The target is a metal-dependent transcriptional regulator from Marispirochaeta, or possibly one domain of it. Its site is largely helical and mixes acidic side chains with aromatic and aliphatic ones.

Target sequence: MKREIDRNKRGNMDLTESLEDYLEAIYVHLQEKKVVRVKDLMKHFNYKSSSVNTAVGQLKKKGLVDHEKYGYIDLTTEGRELAKEIYRKHEKLTGFLRDTLGINGETAENDACRMEHILSDETYETFYRFIKYLEQVLTRKKLDSIIEQFKKLPRETD

The binder is a nanobody, starting from this sequence: QVQLVESGGGLVQAGGSLRLSCAASGRSIIFYAMGWFRQAPGKEREFVAAITSIEGNTYYADSVKGRFTISRDNAKNTVYLQMNSLKPEDTAVYYCAAARFAPSNIEKPNYWSYWGQGTQVTVSS

Here is the predicted structure of the unmutated complex.
């Protein structure tokens, strides 16, 4: 029968990796380093060079990265703007799950990443916009108060 | 899945200095906000300092501003807390913490995802 190994199946890392995940990783590495190499991404994702080179090649075809064969990886202007947006969305969703809903931090971080992979673009974008709206119209204190009241409600399984 | 191990705690005279280290493994700290918290006996865990991942912005509790300095060495995957002009009220177990993105309220311990085991700092008068 099937084993209960949710974490091994969650990322789907052995099959494909979201091009958005690669773009975000390049962006963060570039904030620390002047250059990014395939091996930096291999270490980050724990993937073989063939998988990383395929993803970088696709990003290059989309005009999002500059990559010389066997050389360094950099973001184009368009790639940097898109990477910033991806990073902001990921940050906001992780913060909502962890900081607002109180989901365990490792779980919230992993689930935010899964949401990016699994949800349609429409659903993911709409959820992101809704969270931003809540934070725009509510103070952190008021939002925390609402969540505290919510957590006092009986769970459906009772 | 980042794992954190603190070191550098010990006994020190009031007015002295101590440097704590937090070695991270499993993941690179370039993706994490890093923080230090402390807990004295009978008290709740309280915020000490934090440093963000990308911007490198630093934050300090009022009680330690000007005396403590948080820093990071991304090449060594290590975060430091330099503690100067130590006072007896600084006596506590010091914990290193990490979160993938800076928490919305960096001073609240429950918003931090990963924690070390703690290292004891004792400041004698």
């Amino acid at each position: 029968m099937k084993r209960e190994i949710d974490r091994n199946k969650r990322g789907n890392m052995d099959l494909t990796e979201s091009l958005e995940d690669y773009l975000e990783a390049i962006y963060v590495h570039l904030q620390e380093k002047k250059v990014v190499r395939v091996k930096d991404l291999m270490k980050h994702f724990n993937y073989k060079s063939s998988s990383v080179n395929t993803a970088v090649g696709q990003l290059k075809k989309k005009g999002l990265v500059d990559h010389e064969k066997y050389g360094y990886i950099d973001l184009t202007t368009e790639g940097r703007e898109l990477a910033k947006e991806i990073y902001r969305k990921h940050e906001k969703l992780t913060g909502f799950l962890r900081d607002t809903l109180g989901i365990n931090g490792e779980t919230a971080e992993n689930d935010a990443c899964r949401m990016e992979h699994i949800l349609s673009d429409e659903t993911y974008e709409t959820f992101y916009r809704f969270i931003k709206y809540l934070e725009q119209v509510l103070t952190r204190k008021k939002l925390d108060s609402i969540i505290e009241q919510f957590k006092k409600l009986p769970r459906e399984t009772d | 899945q980042v794992q954190l191990v603190e070191s550098g705690g010990g006994l020190v005279q009031a007015g002295g200095s101590l440097r704590l280290s937090c070695a991270a493994s499993g993941r690179s700290i370039i993706f994490y906000a890093m923080g230090w918290f402390r807990q004295a006996p009978g008290k709740e865990r309280e915020f000490v300092a934090a440093i963000t991942s990308i911007e490198g912005n630093t934050y300090y509790a009022d009680s330690v501003k000007g005396r403590f300095t948080i820093s990071r060495d991304n090449a060594k995957n290590t975060v430091y807390l330099q503690m100067n002009s130590l006072k007896p009220e600084d006596t506590a177990v010091y914990y290193c913490a990490a979160a993938r993105f800076a928490p919305s309220n960096i001073e609240k311990p429950n918003y931090w995802s990963y924690w070390g085991q703690g290292t004891q700092v004792t400041v004698s008068s």

Numbering runs sequentially along each chain, not by an antibody convention. The binder's CDR1 loop faces the target around Val28 and His44, while CDR3 extends from target Tyr87 to Glu109. All structures and effects on binding here are computed, not measured. Each step alters the current lead, initially the starting design.

What happens when serine 113, in CDR3, changes to alanine?

Prediction: The design ranks higher and becomes the current lead. Ser113 touches target Gly105 and hydrogen-bonds to Glu109; alanine gives up that bond but packs against Gly105, Glu106 and Glu109. Binder Tyr114 also loses its hydrogen bond to Glu109, while binder Arg27 and Ala102 gain bonds to target His44 and Arg98. Close packing may be worth more here than a hydroxyl that water could satisfy equally well.

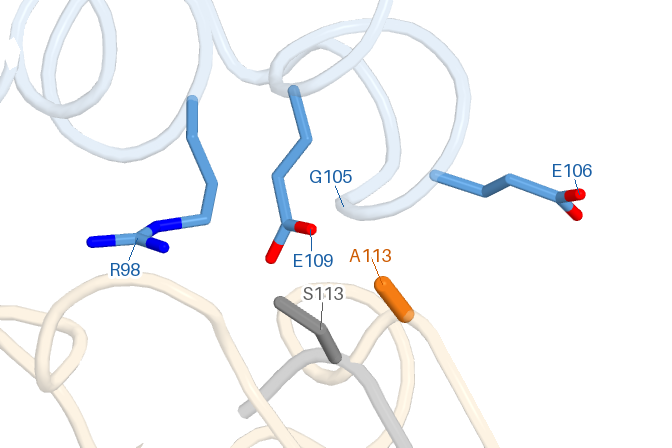
Serine 113 to alanine near target Gly105, Glu106 and Glu109, with the old side chain gray, the new one orange and target residues blue. Throughout, dashed lines are the polar contacts of just the one model drawn; some don't hold up in repeat predictions, and the text doesn't count them.

What about phenylalanine 31 to leucine in CDR1, together with serine 104 to leucine in CDR3?

Prediction: Computed binding stays about level, so neither is kept. Leu31 retains target Val28 and His44 but misses Ala25 and His29, which the ring reaches. Leu104, like serine, rests against target Asp99 and bonds to it through the backbone, which requires no particular side chain.

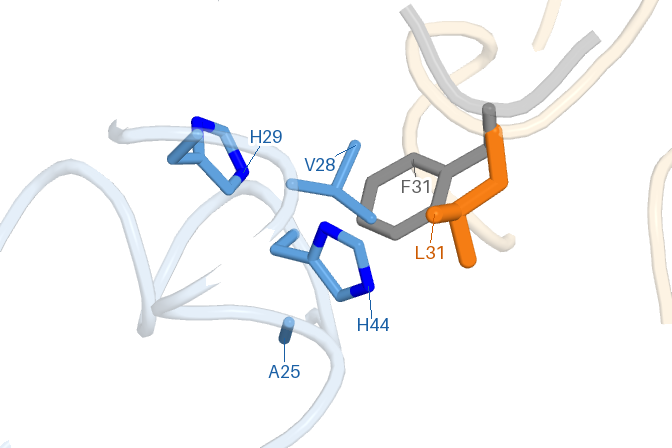
Phenylalanine 31 to leucine, with target Ala25, Val28, His29 and His44.

How does the design respond to phenylalanine 101 to tyrosine, in CDR3?

Prediction: It ranks far lower. Both rings pack against target Tyr87, His90, Glu91 and Thr94, and tyrosine even adds a hydrogen bond to Glu24. The contacts alone do not explain the drop; perhaps this pocket accommodates a polar group poorly.

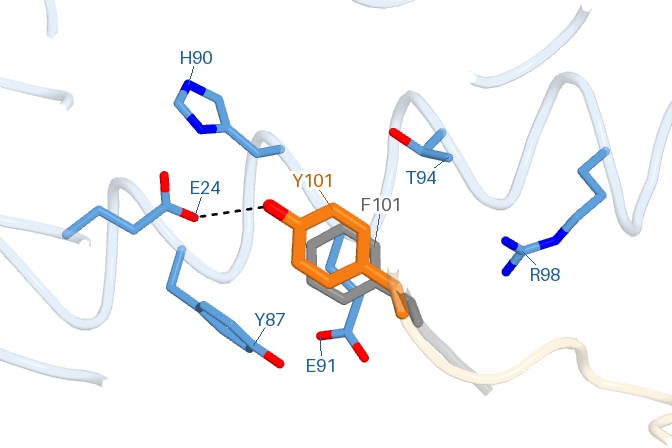
Phenylalanine 101 to tyrosine among target Glu24, Tyr87, His90, Glu91, Thr94 and Arg98.

Suppose we change isoleucine 30 to valine, in CDR1?

Prediction: Computed binding goes down. Isoleucine spans target Val28, His29 and Glu32, whereas valine, a carbon shorter, no longer reaches Glu32. Neighboring binder Phe31 also shifts from target His29 toward Glu24. The longer side chain seems to fill this surface better.

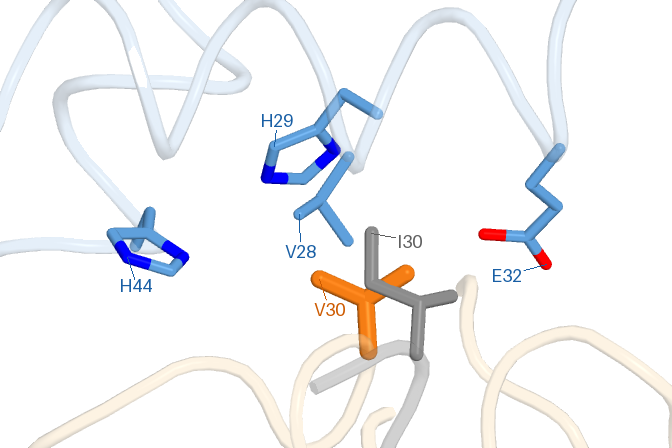
Isoleucine 30 to valine beside target Val28, His29, Glu32 and His44.

What follows from alanine 102 to threonine, in CDR3?

Prediction: The ranking hardly moves, and alanine stays. Either residue hydrogen-bonds to target Arg98 through its backbone, and threonine's larger side chain finds no partner on the target.

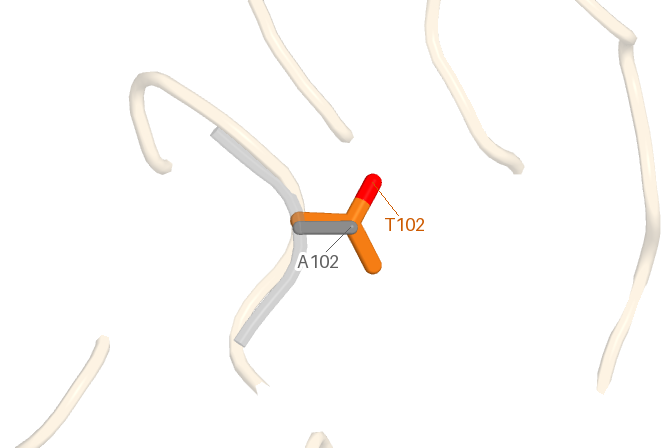
Alanine 102 to threonine, with no target residue close enough to be drawn.

Now take tyrosine 111 to proline, also in CDR3: what do we expect?

Prediction: The substitution is computed to be roughly neutral and is not adopted. Tyrosine lies against target Arg98 and Asp99, proline against Arg98 alone. The backbone bond to Arg98 from binder Ala102 gives way to one from binder Arg100. The aromatic ring appears dispensable.

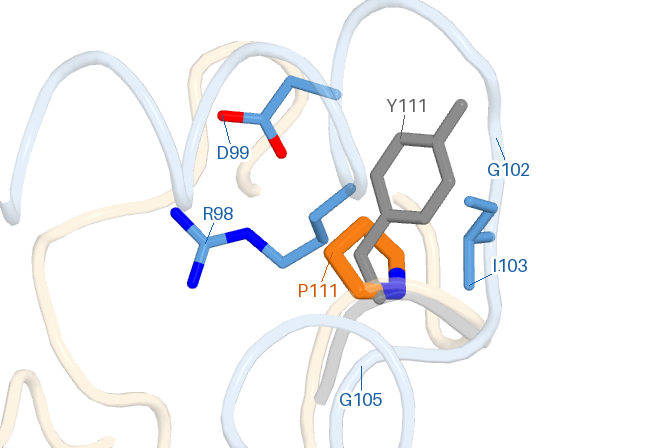
Tyrosine 111 to proline near target Arg98, Asp99 and Gly102.

What if CDR3 takes both alanine 99 to glycine and tyrosine 111 to arginine?

Prediction: The pair is predicted to impair binding severely, and no reliable bound arrangement emerges. In the current lead, Ala99 only grazes target Arg98 and Glu109, while Tyr111 meets Arg98 and Asp99. Glycine could loosen the base of the loop, but this step alone cannot separate the substitutions.

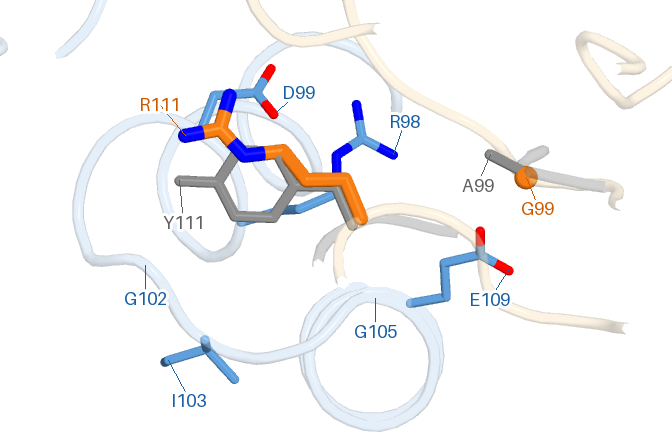
Alanine 99 to glycine and tyrosine 111 to arginine, laid onto the earlier design's pose near target Arg98, Asp99 and Glu109.

How about proline 103 to tryptophan with tyrosine 111 to glutamate, both in CDR3?

Prediction: Computed binding falls sharply, and the binder cannot be placed with confidence. Both original residues pack against target Arg98. Replacing proline may remove a restraint on the loop, and glutamate would bring negative charge near target Asp99; either could contribute.

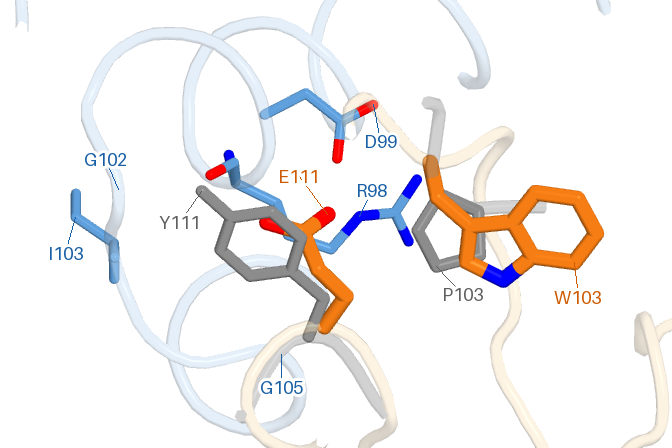
Proline 103 to tryptophan and tyrosine 111 to glutamate, laid onto the earlier design's pose near target Arg98 and Asp99.

What does phenylalanine 101 to asparagine do?

Prediction: This is computed to be strongly unfavorable, leaving no trustworthy pose. A small polar amide probably cannot replace the ring's broad packing against target Tyr87, His90, Glu91 and Thr94.

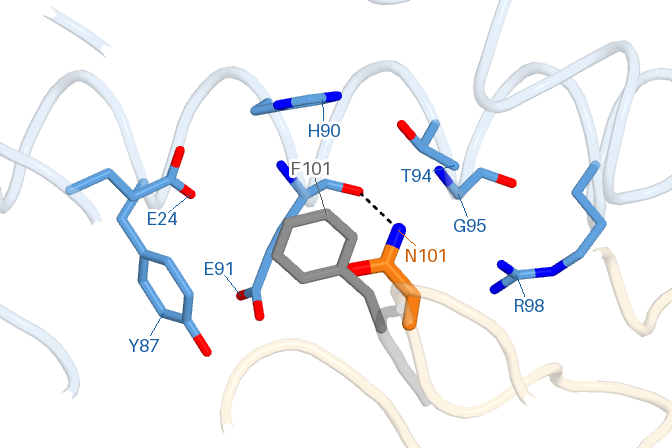
Phenylalanine 101 to asparagine, with target Tyr87, His90, Glu91 and Thr94.

And phenylalanine 31 to leucine on its own?

Prediction: It ranks about even with the current lead, which stands. Leucine again holds target Val28 and His44 while releasing Ala25 and His29. Binder Ser28 takes over from Arg27 in bonding to the backbone of target His44, and binder Ile54 reaches Val28, which may offset the loss.

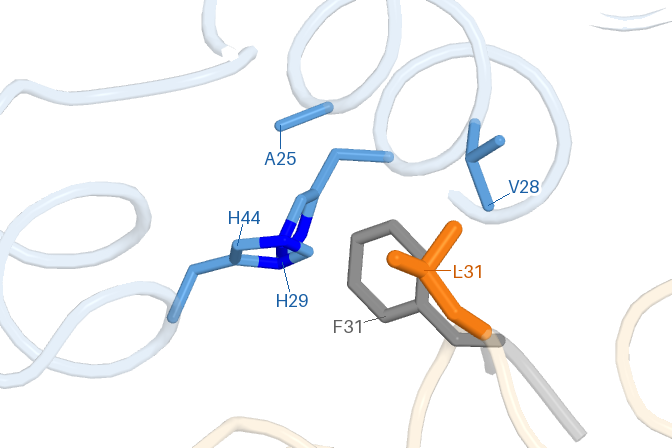
Phenylalanine 31 to leucine alone, facing target Ala25, Val28, His29 and His44.

Where does phenylalanine 101 to histidine leave us?

Prediction: The design ranks much lower, with no dependable model of the complex. Histidine offers a flat ring to the pocket by target Tyr87 and His90, but a smaller, more polar one. Aromatic character alone appears insufficient.

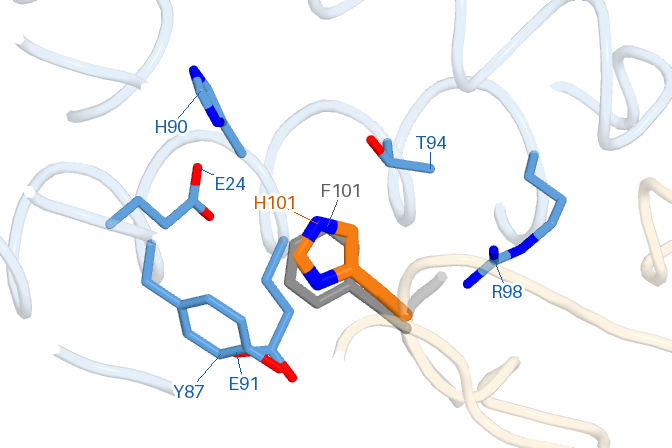
Phenylalanine 101 to histidine amid target Glu24, Tyr87, His90, Glu91 and Thr94.

What about tyrosine 111 to arginine by itself?

Prediction: Computed binding is essentially unchanged, so tyrosine remains. Arginine keeps the packing against target Arg98 and Asp99 and adds a salt bridge to Asp99, while binder Ala102 loses its bond to Arg98. Since arginine alone is tolerated, the earlier collapse points to glycine 99, by itself or in that combination.

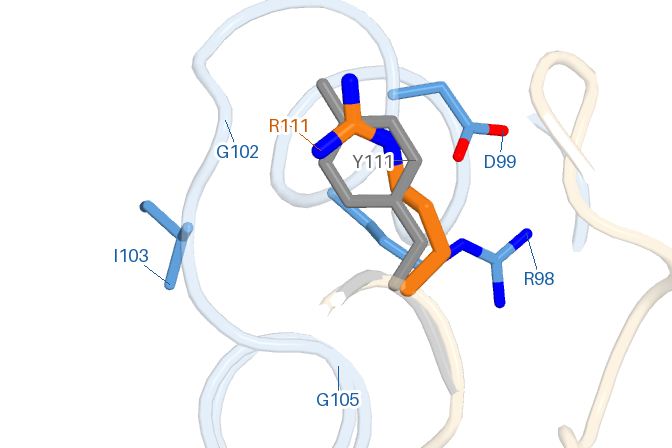
Tyrosine 111 to arginine beside target Arg98, Asp99 and Gly102.

What comes of phenylalanine 31 to tryptophan combined with phenylalanine 101 to histidine?

Prediction: Binding is predicted to suffer greatly, and the pose becomes uncertain. The original rings sit against target Val28 and His44 and in the Tyr87 pocket, respectively. His101 alone has a similar effect, so we learn little about Trp31 except that it offers no rescue.

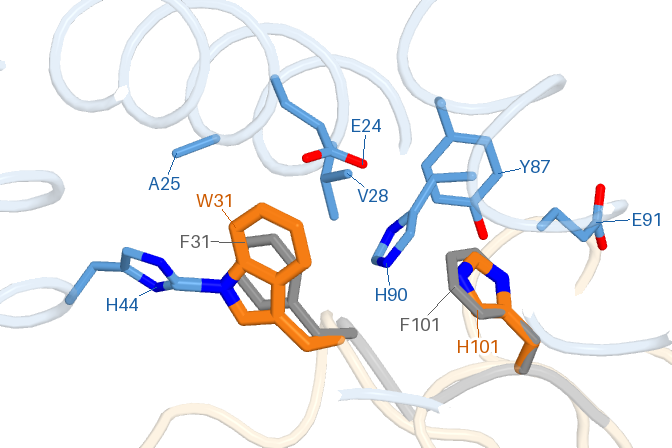
Phenylalanine 31 to tryptophan and phenylalanine 101 to histidine, with target Val28, His44, Tyr87 and His90.

How do phenylalanine 101 to tryptophan and alanine 113 to valine fare together?

Prediction: They are computed to be highly unfavorable. Tryptophan keeps the pocket contacts and hydrogen-bonds to target Tyr87, but binder residues 101, 102 and 103 lose their hold on target Arg98. Valine touches target Gly105 and Glu106 but no longer Glu109. Extra bulk may displace the loop, though neither substitution is tested alone.

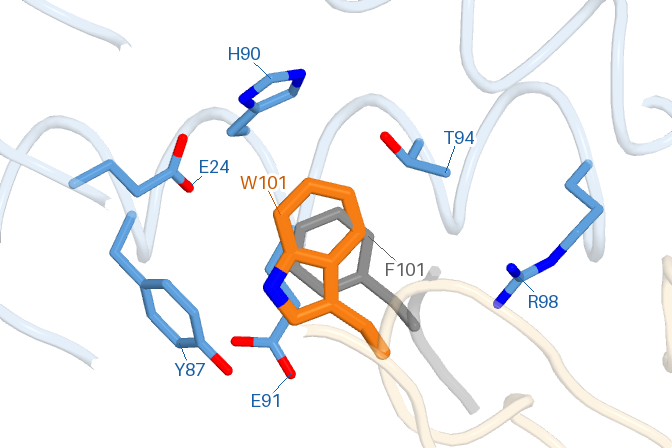
Phenylalanine 101 to tryptophan, with target Tyr87, His90, Glu91, Thr94 and Arg98.

What is the effect of arginine 100 to glycine, in CDR3?

Prediction: It is predicted to impair binding. The backbone bond to target Glu109 survives, but the packing against Glu109 and the salt bridge with Glu24 disappear. A long, positive side chain plausibly suits the space between these glutamates, and glycine may also slacken the loop.

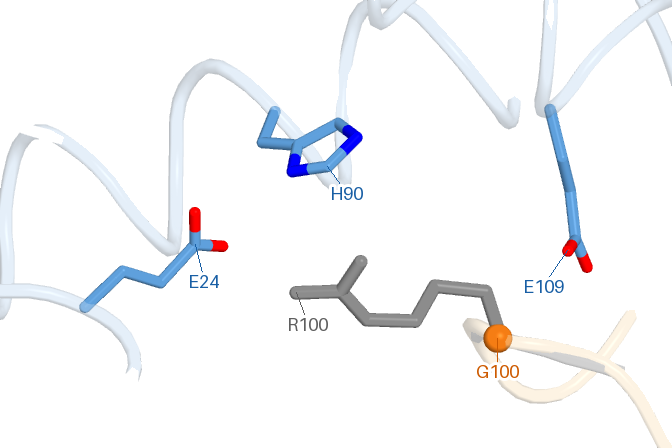
Arginine 100 to glycine near target Glu24, His90 and Glu109.

Consider phenylalanine 31 to methionine alongside serine 104 to leucine: which way does it go?

Prediction: Computed binding goes up, and both substitutions enter the current lead. Methionine keeps target Ala25, Val28 and His44 and exchanges His29 for Glu24. Leu104 preserves serine's contacts with target Asp99. Binder Ser28 now packs against target His44 and pairs with its backbone, replacing the bond from binder Arg27.

Leu104 gives no gain when paired with Leu31, which hints that methionine's flexible reach matters, but without a test of methionine alone the credit belongs to the pair.

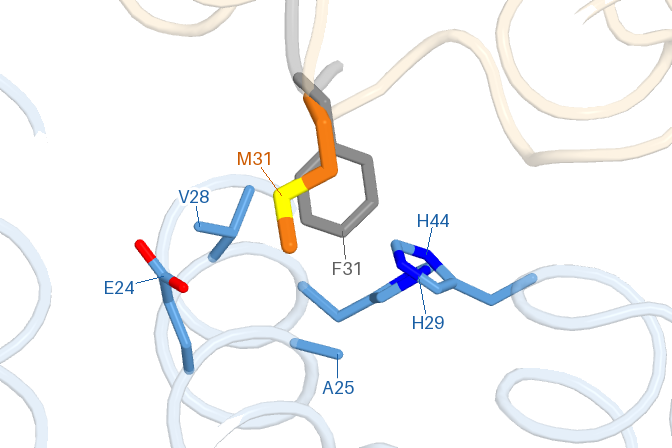
Phenylalanine 31 to methionine against target Glu24, Ala25, Val28, His29 and His44.

What happens with serine 28 to threonine in CDR1, plus alanine 102 to glycine in CDR3?

Prediction: The variant ranks far below the current lead. Threonine packs against target Lys43 and His44 but loses serine's backbone pairing with His44. Gly102 still bonds to target Arg98, while binder Phe101 no longer does. Branching at 28 or flexibility at 102 could be responsible.

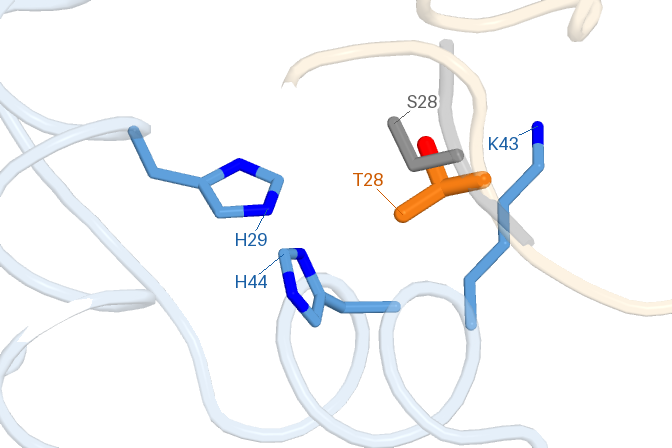
Serine 28 to threonine near target His29, Lys43 and His44.

The best design overall carries serine 113 to alanine, phenylalanine 31 to methionine and serine 104 to leucine. It ranks far higher than the start, and its predicted interface is moderately confident.

Final sequence: QVQLVESGGGLVQAGGSLRLSCAASGRSIIMYAMGWFRQAPGKEREFVAAITSIEGNTYYADSVKGRFTISRDNAKNTVYLQMNSLKPEDTAVYYCAAARFAPLNIEKPNYWAYWGQGTQVTVSS

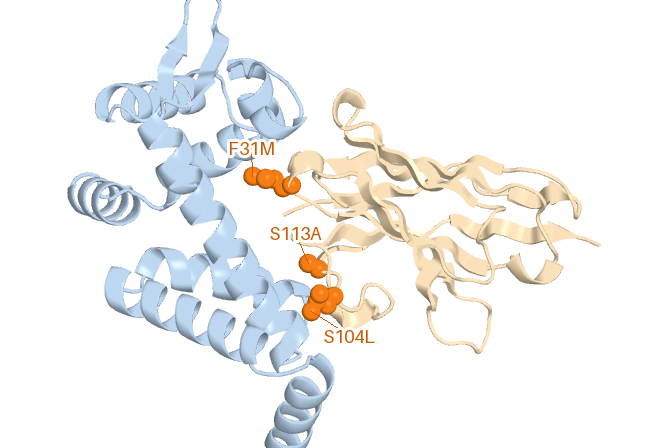
The whole final complex, with the target pale blue, the binder pale orange and side chains that differ from the start as orange spheres.

So what does this target want from a binder? Above all, the predictions favor phenylalanine at 101, set against target Tyr87, His90, Glu91 and Thr94; every variant with a smaller, larger or more polar residue there ranks far lower. Beside it they favor Arg100, paired with target Glu24, and a small alanine at 113 near target Glu106.

In CDR1 they favor nonpolar side chains with enough reach over target Val28: isoleucine at 30, and methionine at 31 in company with Leu104. Ser28 supplies backbone pairing with target His44. Binder Ile54, against target Gln31 and Tyr87, and framework Asn74, bonded to target Glu32, also contribute contacts but are never varied.

Position 111 tolerates proline or arginine, and 102 tolerates threonine, without predicted gain. The predictions argue against glycine in CDR3 and against disturbing the loop's hold on target Arg98, including Pro103, though much of that evidence comes from paired substitutions. They also give little reason to chase an extra hydrogen bond or salt bridge for its own sake: close fit appears to count for more.